# Editing a minibinder against a DUF469 domain-containing protein

The target was a DUF469 domain-containing protein from Gammaproteobacteria, possibly one domain of a longer chain. Its binding site comprised a glycine-rich strand, the adjoining sheet face, a helix and nearby loops.

Target sequence: MKLDKVHNKSKRLRKKLYLGEFAVFGFEVTCKFKHVNDVEFDAFIDDIIDVIESRNLIGGGGGSLNDYSLFICGDGRYSSASESDRAYIKDWLEINACTNSIIIGDLVDAYYGV

Starting 70-residue minibinder: QYRQEYEYPLENGKYTIDVLSRRPPKEHLDPISLRIFIAAVEYNGSNHLTPEEREELLAILERELAEAEQ

Predicted complex (target, then binder):
């Protein structure tokens, strides 16, 4: 029975599988850069690294200048991004990014919430 | 600039993951970074990869994560 299986998971197992109170949440950011050369792109990357680290977050991903995507999460084994973090990054990008389009995803479970 | 690039060979090409960190690069990704990249491949793989390439890369990253957490 499914409920019995959930009750059988110990705290140690929940930590190993990133379940319940050990779940980790993050969000996607997609930027489309227009008329940006490599130097301008590198400067943007340097700036967003500072912003991400200032909130104890970490980001990873990639793409092209026309379609650059990142997944942003907490910088720690069980650290999640929050809605406040998401709003901060969104606002920063809207003010400081030399982009013509920014897409910010909802918070999702980094392991199970595709 | 501290953008770290990790290349993963695929059957018909390669995929490069950027890590946005000021930490020194390492030979292998730590478990936290690997979890972030698995999520990144899940959410933006359609922009860079065929479904087959995405599954291949996920298998590689999930194997590395399992080994790193041993």
């Amino acid at each position: 029975m499914k409920l019995d299986k959930v009750h059988n998971k110990s705290k140690r197992l929940r930590k190993k599988l990133y379940l319940g109170e050990f779940a980790v949440f993050g969000f996607e950011v997609t930027c489309k850069f227009k008329h940006v050369n490599d130097v301008e792109f590198d400067a943007f990357i340097d700036d967003i690294i500072d912003v991400i680290e200032s909130r104890n977050l970490i980001g990873g991903g990639g793409g092209s200048l026309n379609d650059y995507s990142l997944f942003i999460c907490g910088d720690g084994r069980y650290s999640s991004a929050s809605e406040s973090d998401r709003a901060y990054i969104k606002d920063w990008l809207e003010i400081n990014a030399c982009t013509n389009s920014i897409i910010i995803g909802d918070l999702v479970d980094a392991y199970y919430g595709v | 600039q501290y953008r770290q690039e990790y290349e993963y060979p695929l059957e018909n090409g390669k995929y490069t993951i950027d890590v946005l960190s000021r930490r020194p690069p390492k030979e292998h990704l730590d478990p936290i970074s690997l979890r972030i990249f698995i999520a990144a491949v899940e959410y933006n793989g359609s922009n860079h990869l065929t479904p087959e390439e995405r599954e291949e890369l996920l298998a590689i990253l999930e194997r590395e994560l399992a080994e790193a957490e041993q």

All structures and binding changes here were computed predictions, not observations. Each candidate was built from and compared with the best design so far, called the reference.

## Ile17Lys

Compared with the reference, the binder carrying Ile17Lys showed a loss of predicted affinity. Ile17, on the binder's second strand, had only grazed target Gly61. The candidate could not be placed reliably, so contacts did not explain the loss.

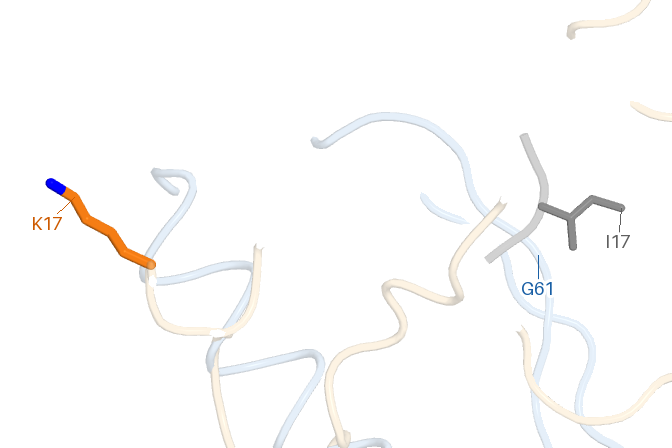
Ile17Lys overlaid on the reference pose, with the old side chain in gray, the new one in orange and target Gly61 in blue. The close-ups each come from a single predicted structure, whose polar contacts are dashed; a bond that most other predictions lack is treated as absent in the text.

## Gln1Tyr

My reading of the prediction was that Gln1Tyr weakened binding. The binder's N-terminal glutamine had rested against Asp46 on the target helix. An aromatic ring may have suited that acidic spot poorly, but the new pose was too uncertain to tell.

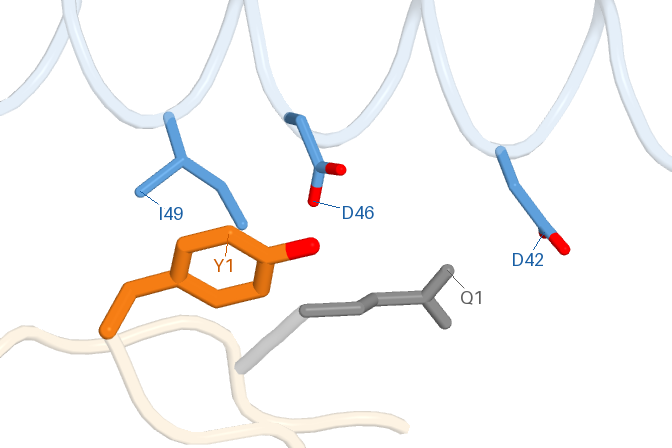
Gln1Tyr overlaid on the reference pose, beside target Asp42, Asp46 and Ile49.

## His48Ser

Swapping in His48Ser left predicted binding about equally good. The histidine, in a binder loop, had lain against target Gly63, which the shorter serine scarcely reached. That contact apparently contributed little, and the reference stayed.

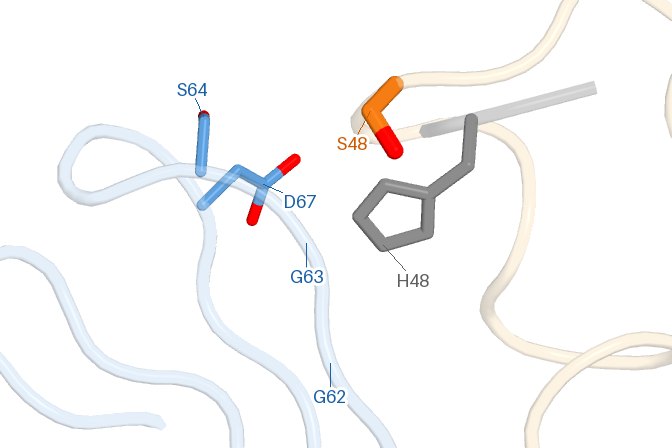
His48Ser with target Gly62, Gly63, Ser64 and Asp67.

## Arg23Lys

Relative to the reference, Arg23Lys was predicted to bind about the same. This binder loop position lost its salt bridge to target Asp75, while binder Arg22 gained one to target Asp46, possibly compensating. Arginine was retained.

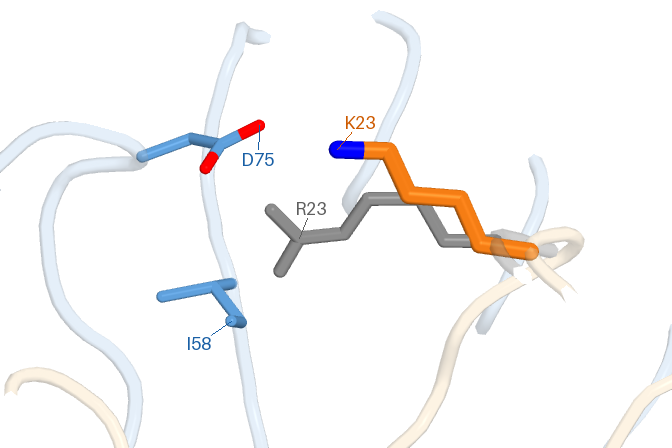
Arg23Lys near target Ile58 and Asp75.

## Glu42Arg

Glu42Arg made the design bind better in the model. On the binder helix, glutamate had leaned on target Val114, whereas arginine hydrogen-bonded to the backbone of target Tyr111. Replacing a negative charge near the target's C-terminus with a hydrogen-bond donor plausibly helped. Binder Asn44 also gained hydrogen bonds to target Glu28 and Ser69. The edit was carried forward.

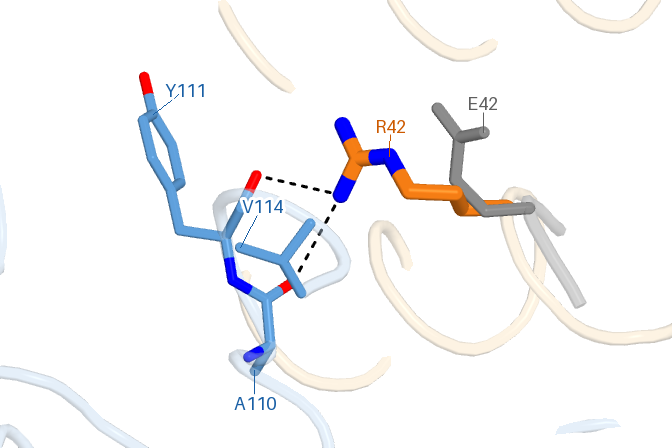
Glu42Arg with target Ala110, Tyr111 and Val114.

## Ile36Leu

Taken alone, Ile36Leu was expected to bind about as tightly as the reference. At this binder helix position, leucine kept target Ile58 but exchanged target Cys73 for Gly59, Gly60 and Phe71. Binder Asn44 meanwhile lost its new hydrogen bonds, perhaps offsetting the wider packing. The edit was not kept.

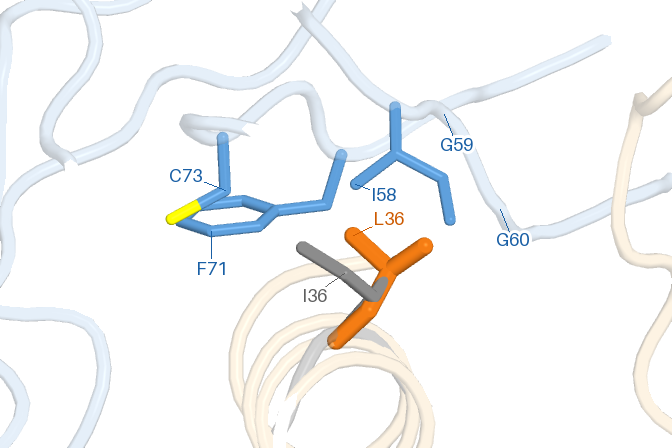
Ile36Leu among target Ile58, Gly59, Gly60, Phe71 and Cys73.

## Ile36Val + His48Tyr

Against the reference, the binder carrying Ile36Val + His48Tyr showed a gain in computed affinity. Valine sat against target Ile58 and Gly59, giving up Cys73. Binder His48 had no lasting contact in this reference, but tyrosine covered target Gly62, Gly63 and Ser69.

Glycines leave backbone exposed for a flat ring to lie on. A smaller helix residue may also have eased the fit, since binder Ala40 now reached target Phe71. This comparison could not separate the edits, and both were carried forward.

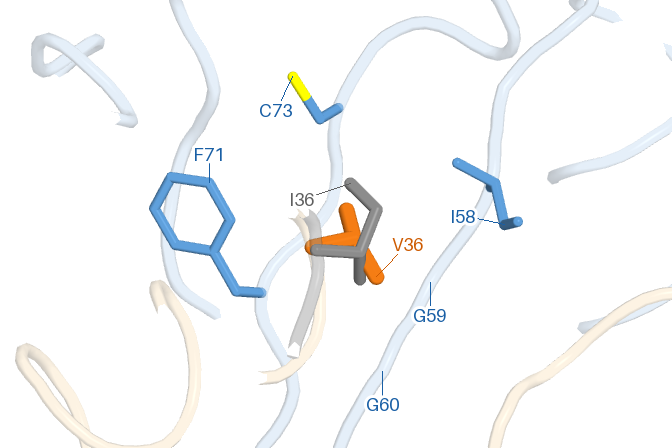
Ile36Val among target Ile58, Gly59, Gly60, Phe71 and Cys73.

## Asn44Tyr

Going by the model, Asn44Tyr weakened binding. The binder's loop asparagine had nestled against target Glu28 and Ser69 and hydrogen-bonded to the Leu70 backbone. Tyrosine traded all that for target Phe71, and neighbouring binder residues lost contacts too, suggesting the ring was too bulky.

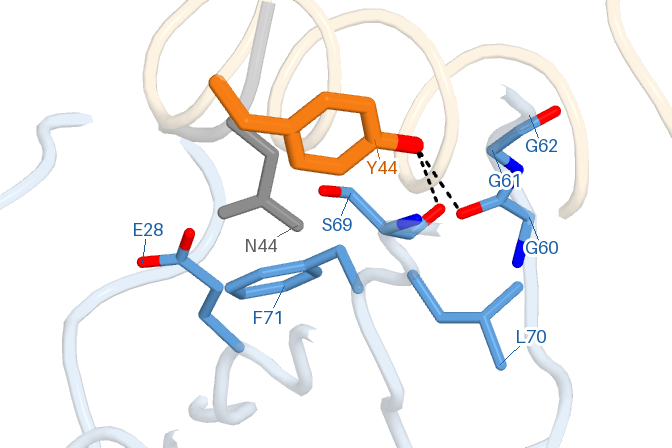
Asn44Tyr with target Glu28, Ser69, Leu70 and Phe71.

## Val36Leu + Ala39Met

Swapping in Val36Leu + Ala39Met left a far weaker predicted binder. Both helix positions gained contacts, leucine with target Gly60 and Phe71 and methionine with target Tyr111. However, binder Tyr43 lost target Asp109 and Val114, and binder Arg35 came near the like charge of target Arg77. The combined bulk may have unseated the helix.

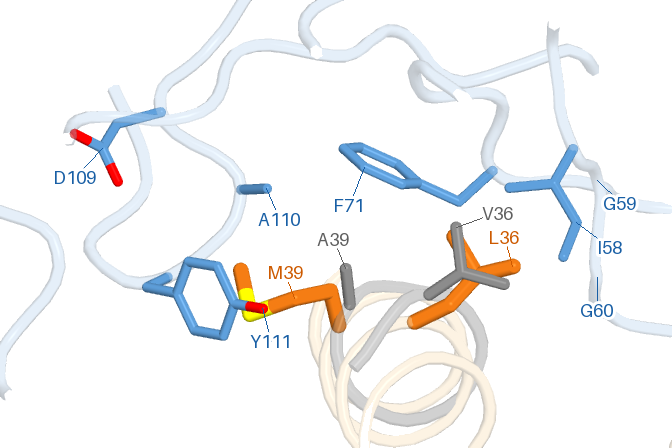
Val36Leu + Ala39Met facing target Ile58, Gly60, Phe71, Ala110 and Tyr111.

## Asn44Ile

Relative to the reference, Asn44Ile was modelled as binding about the same. Isoleucine could not form the side-chain hydrogen bond, yet still sat against target Glu28, Ser69 and Leu70. Considering the tyrosine result, fitting this spot seemed more important than that bond. Asparagine stayed.

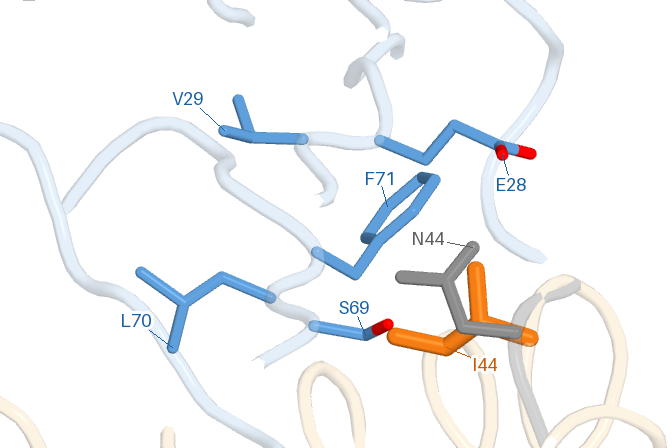
Asn44Ile beside target Glu28, Ser69 and Leu70.

## Val36Ile

Val36Ile made the design bind worse in the prediction. Isoleucine went back to target Cys73 in place of Gly59. Binder Ala40 lost target Phe71, and binder Tyr48 lost target Gly62 and Ser69. This reversal isolated valine's advantage with the tyrosine present: one extra carbon apparently disturbed packing well beyond its own position.

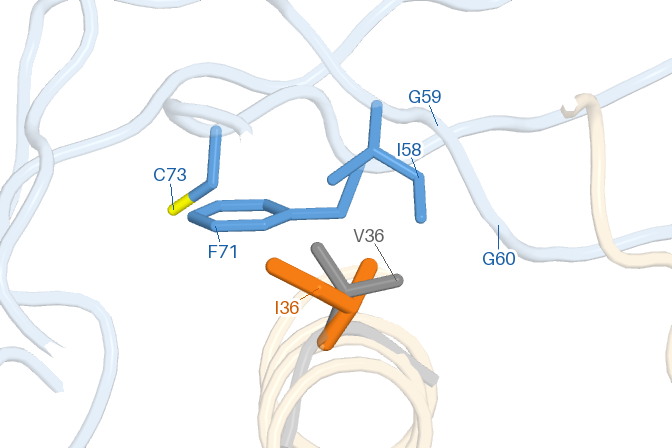
Val36Ile with target Ile58, Gly59, Phe71 and Cys73.

## Leu20Thr + Arg42Met

Taken as a pair, Leu20Thr + Arg42Met was expected to bind less tightly than the reference. The binder's strand leucine had contacted target Ile49, Gly59 and Leu70, pairing backbones with Gly59. The smaller, polar threonine kept only Ile49. Methionine touched target Tyr111 without arginine's hydrogen bond. Either loss could have mattered.

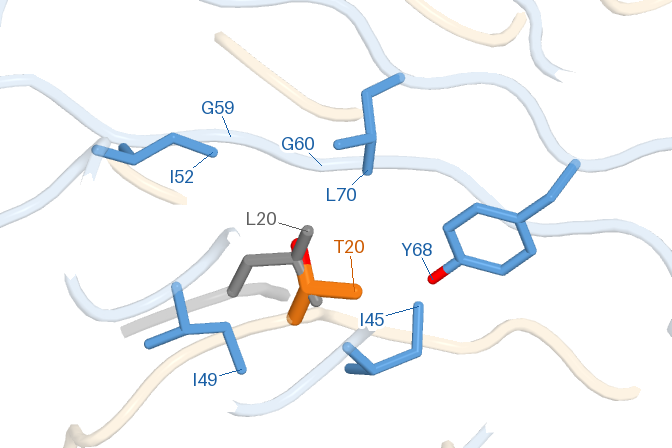
Leu20Thr among target Ile49, Ile52, Gly59 and Leu70.

## Ser33Glu

Compared with the reference, the binder carrying Ser33Glu gained predicted affinity. Both side chains at this helix position merely brushed target Ile58, so direct contacts offered no explanation. The effect may have been indirect: binder Arg35 gained a hydrogen bond to the target Gly74 backbone, and binder Val36 reached target Phe71. This candidate became the reference.

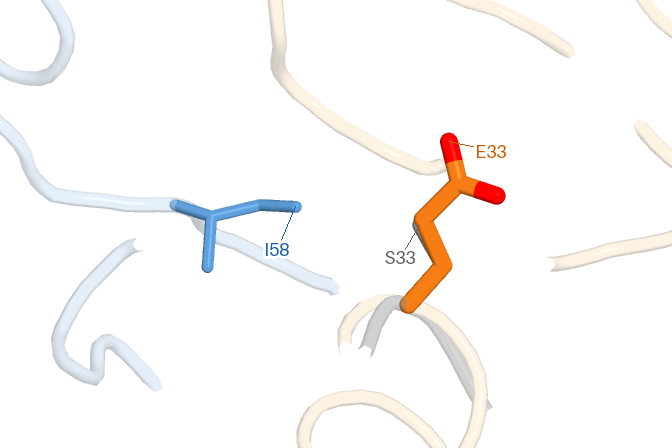
Ser33Glu beside target Ile58.

## Asp18Tyr

As I read the prediction, Asp18Tyr weakened binding. The binder strand stayed paired with target Gly61 but lost the hydrogen bond to target Tyr68. Binder Val19, Ser21 and Arg23 also came away from target Ile58. A carboxylate probably suited the target's tyrosine hydroxyl better than a bulky ring did.

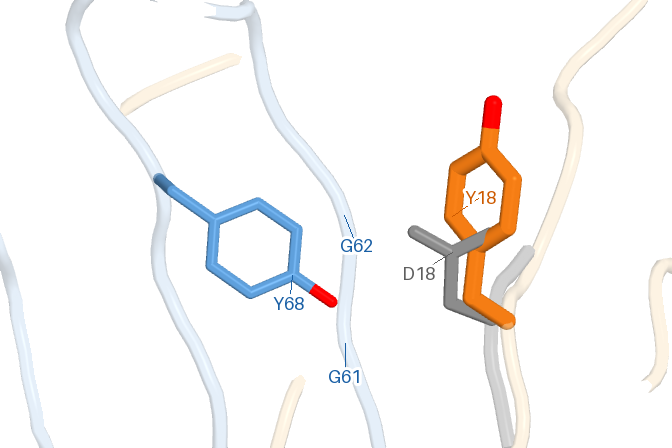
Asp18Tyr with target Gly61, Gly62 and Tyr68.

## Val19Ile + Tyr43Arg

Swapping in Val19Ile + Tyr43Arg left modelled binding about equally strong. On the binder strand, isoleucine met target Ile58 as valine had. On the helix, arginine packed less widely than tyrosine but kept target Phe71 and hydrogen bonds to the target backbone at Asp109 and Gly113. The ring therefore looked dispensable, though neither edit was kept.

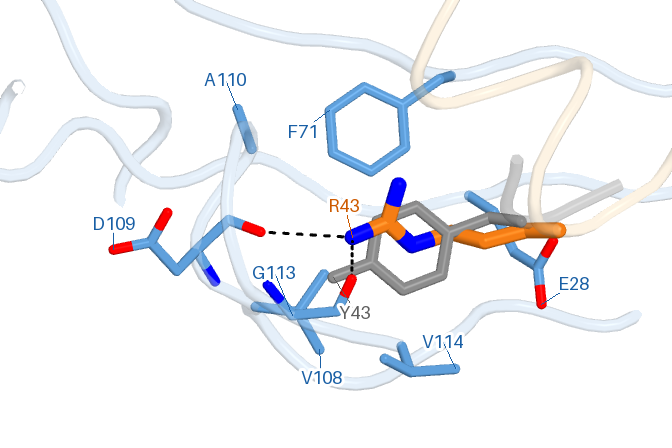
Tyr43Arg among target Phe71, Val108, Asp109, Gly113 and Val114.

## Phe37Leu

Relative to the reference, Phe37Leu was predicted to bind better. The binder's helix phenylalanine had covered target Gly60 and Gly61, whereas leucine only skimmed Gly60. Binder Ala40 now reached that glycine, suggesting that less bulk let the helix settle against the sheet. The edit was carried forward.

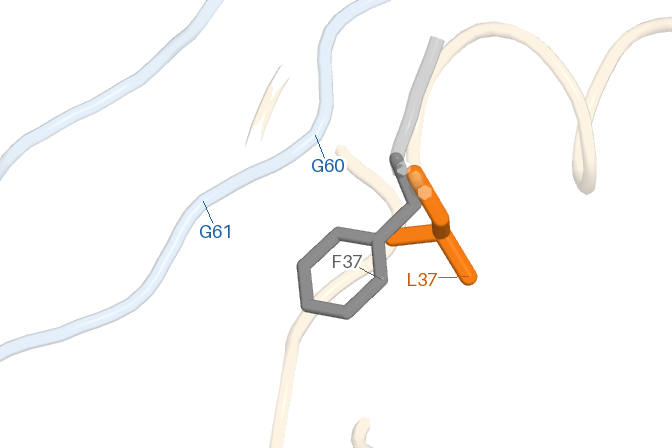
Phe37Leu beside target Gly60 and Gly61.

## Tyr2Ala + Leu20Gln

Tyr2Ala + Leu20Gln made the design bind far worse in the model. Binder Tyr2, in the N-terminal loop, had hardly met the target, while binder Leu20 engaged target Ile49, Gly59 and Leu70. Putting a polar amide into that hydrophobic patch seemed the likelier cause, but the edits came together and no reliable pose emerged.

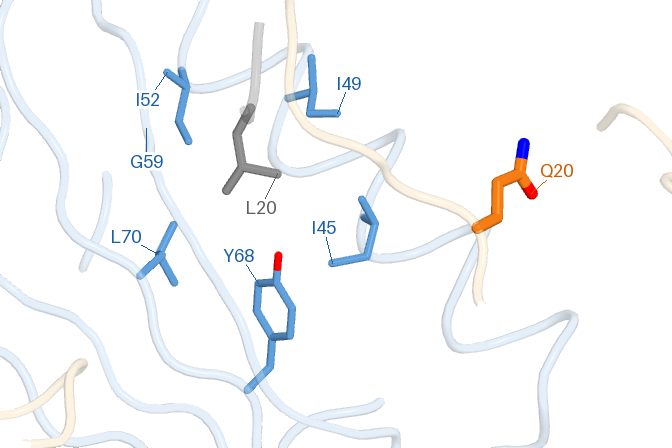
Leu20Gln overlaid on the reference pose, among target Ile49, Ile52, Gly59 and Leu70.

## Val36Asp + Arg42Val

Taken together, Val36Asp + Arg42Val was expected to bind less tightly than the reference. Aspartate kept valine's contacts and added a hydrogen bond to the target Gly60 backbone, but burying a charge beside target Ile58 and Phe71 was probably costly. Binder Val42 made no lasting contact, forfeiting the bond to target Tyr111. Either edit could have contributed.

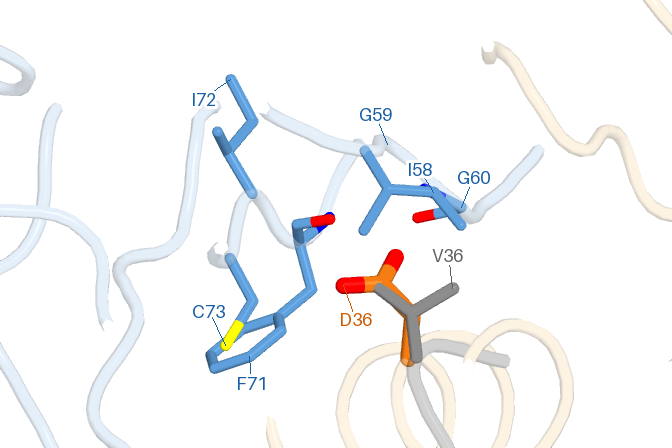
Val36Asp among target Ile58, Gly59, Gly60 and Phe71.

## Asp18Glu + Tyr43Ile

In comparison to the reference, the binder carrying Asp18Glu + Tyr43Ile showed a gain in predicted affinity. Glutamate preserved the hydrogen bonds to target Gly61 and Tyr68. Isoleucine kept target Phe71 and Val114 and added Glu28, shedding tyrosine's other contacts. Binder Arg22 also gained a salt bridge to target Asp46. The pair may have shifted the fit favorably, though neither edit could be credited alone. Both were kept.

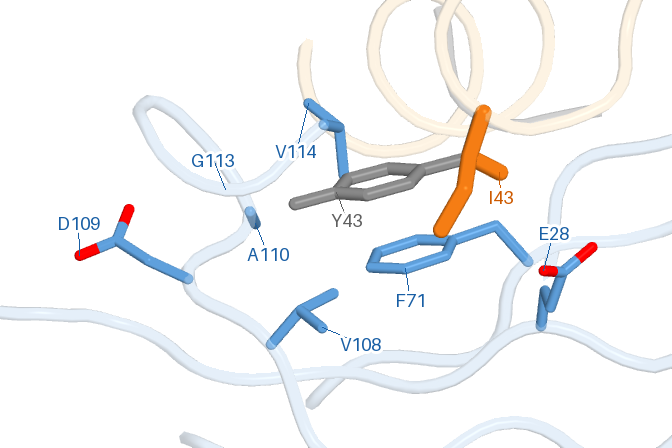
Tyr43Ile with target Glu28, Phe71, Val108 and Val114.

## The best design

The best design carried Asp18Glu + Ser33Glu + Ile36Val + Phe37Leu + Glu42Arg + Tyr43Ile + His48Tyr. It was predicted to bind far better than the start, with a confidently modelled interface.

Final sequence: QYRQEYEYPLENGKYTIEVLSRRPPKEHLDPIELRVLIAAVRINGSNYLTPEEREELLAILERELAEAEQ

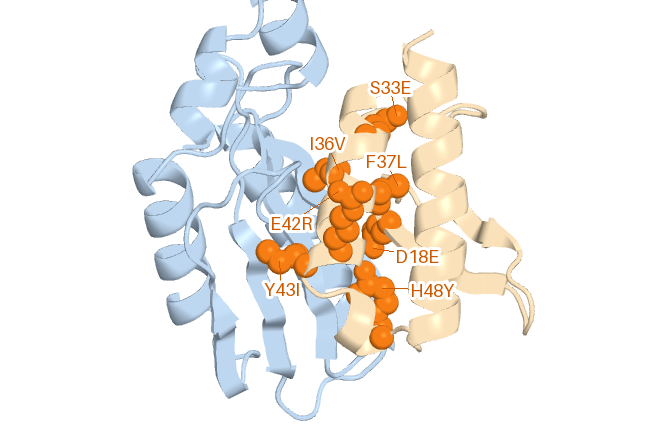
The final complex, with the target in pale blue, the binder in pale orange and side chains that differ from the start as orange spheres.

## What this target wants from a binder

The predictions favored a binder strand paired with target Gly59 and Gly61. It carried an acidic residue at position 18 for target Tyr68, and leucine at 20 for the hydrophobic patch around target Ile49. Binder Arg3, Arg22 and Arg23 met the surrounding acidic residues, although lysine served as well at 23.

On the binder helix, the predictions favored modest nonpolar side chains against the sheet: Val36, Leu37, Ala39 and Ala40, with Ile43 preferred in combination with Glu18. Arginine beat glutamate at binder position 42, and glutamate helped at 33 for unclear reasons. In the following loop, position 44 accepted asparagine or isoleucine, and Tyr48, favored alongside Val36, covered the target's exposed glycines.

The predictions disfavored lysine at binder position 17 and tyrosine at 1, 18 or 44. On the evidence of paired edits, they also disfavored polar residues at 20, a negative charge at 36 and added bulk at 36 and 39 together. Against this glycine-rich surface, they tended to favor a close fit of the whole helix over extra contacts from a larger side chain.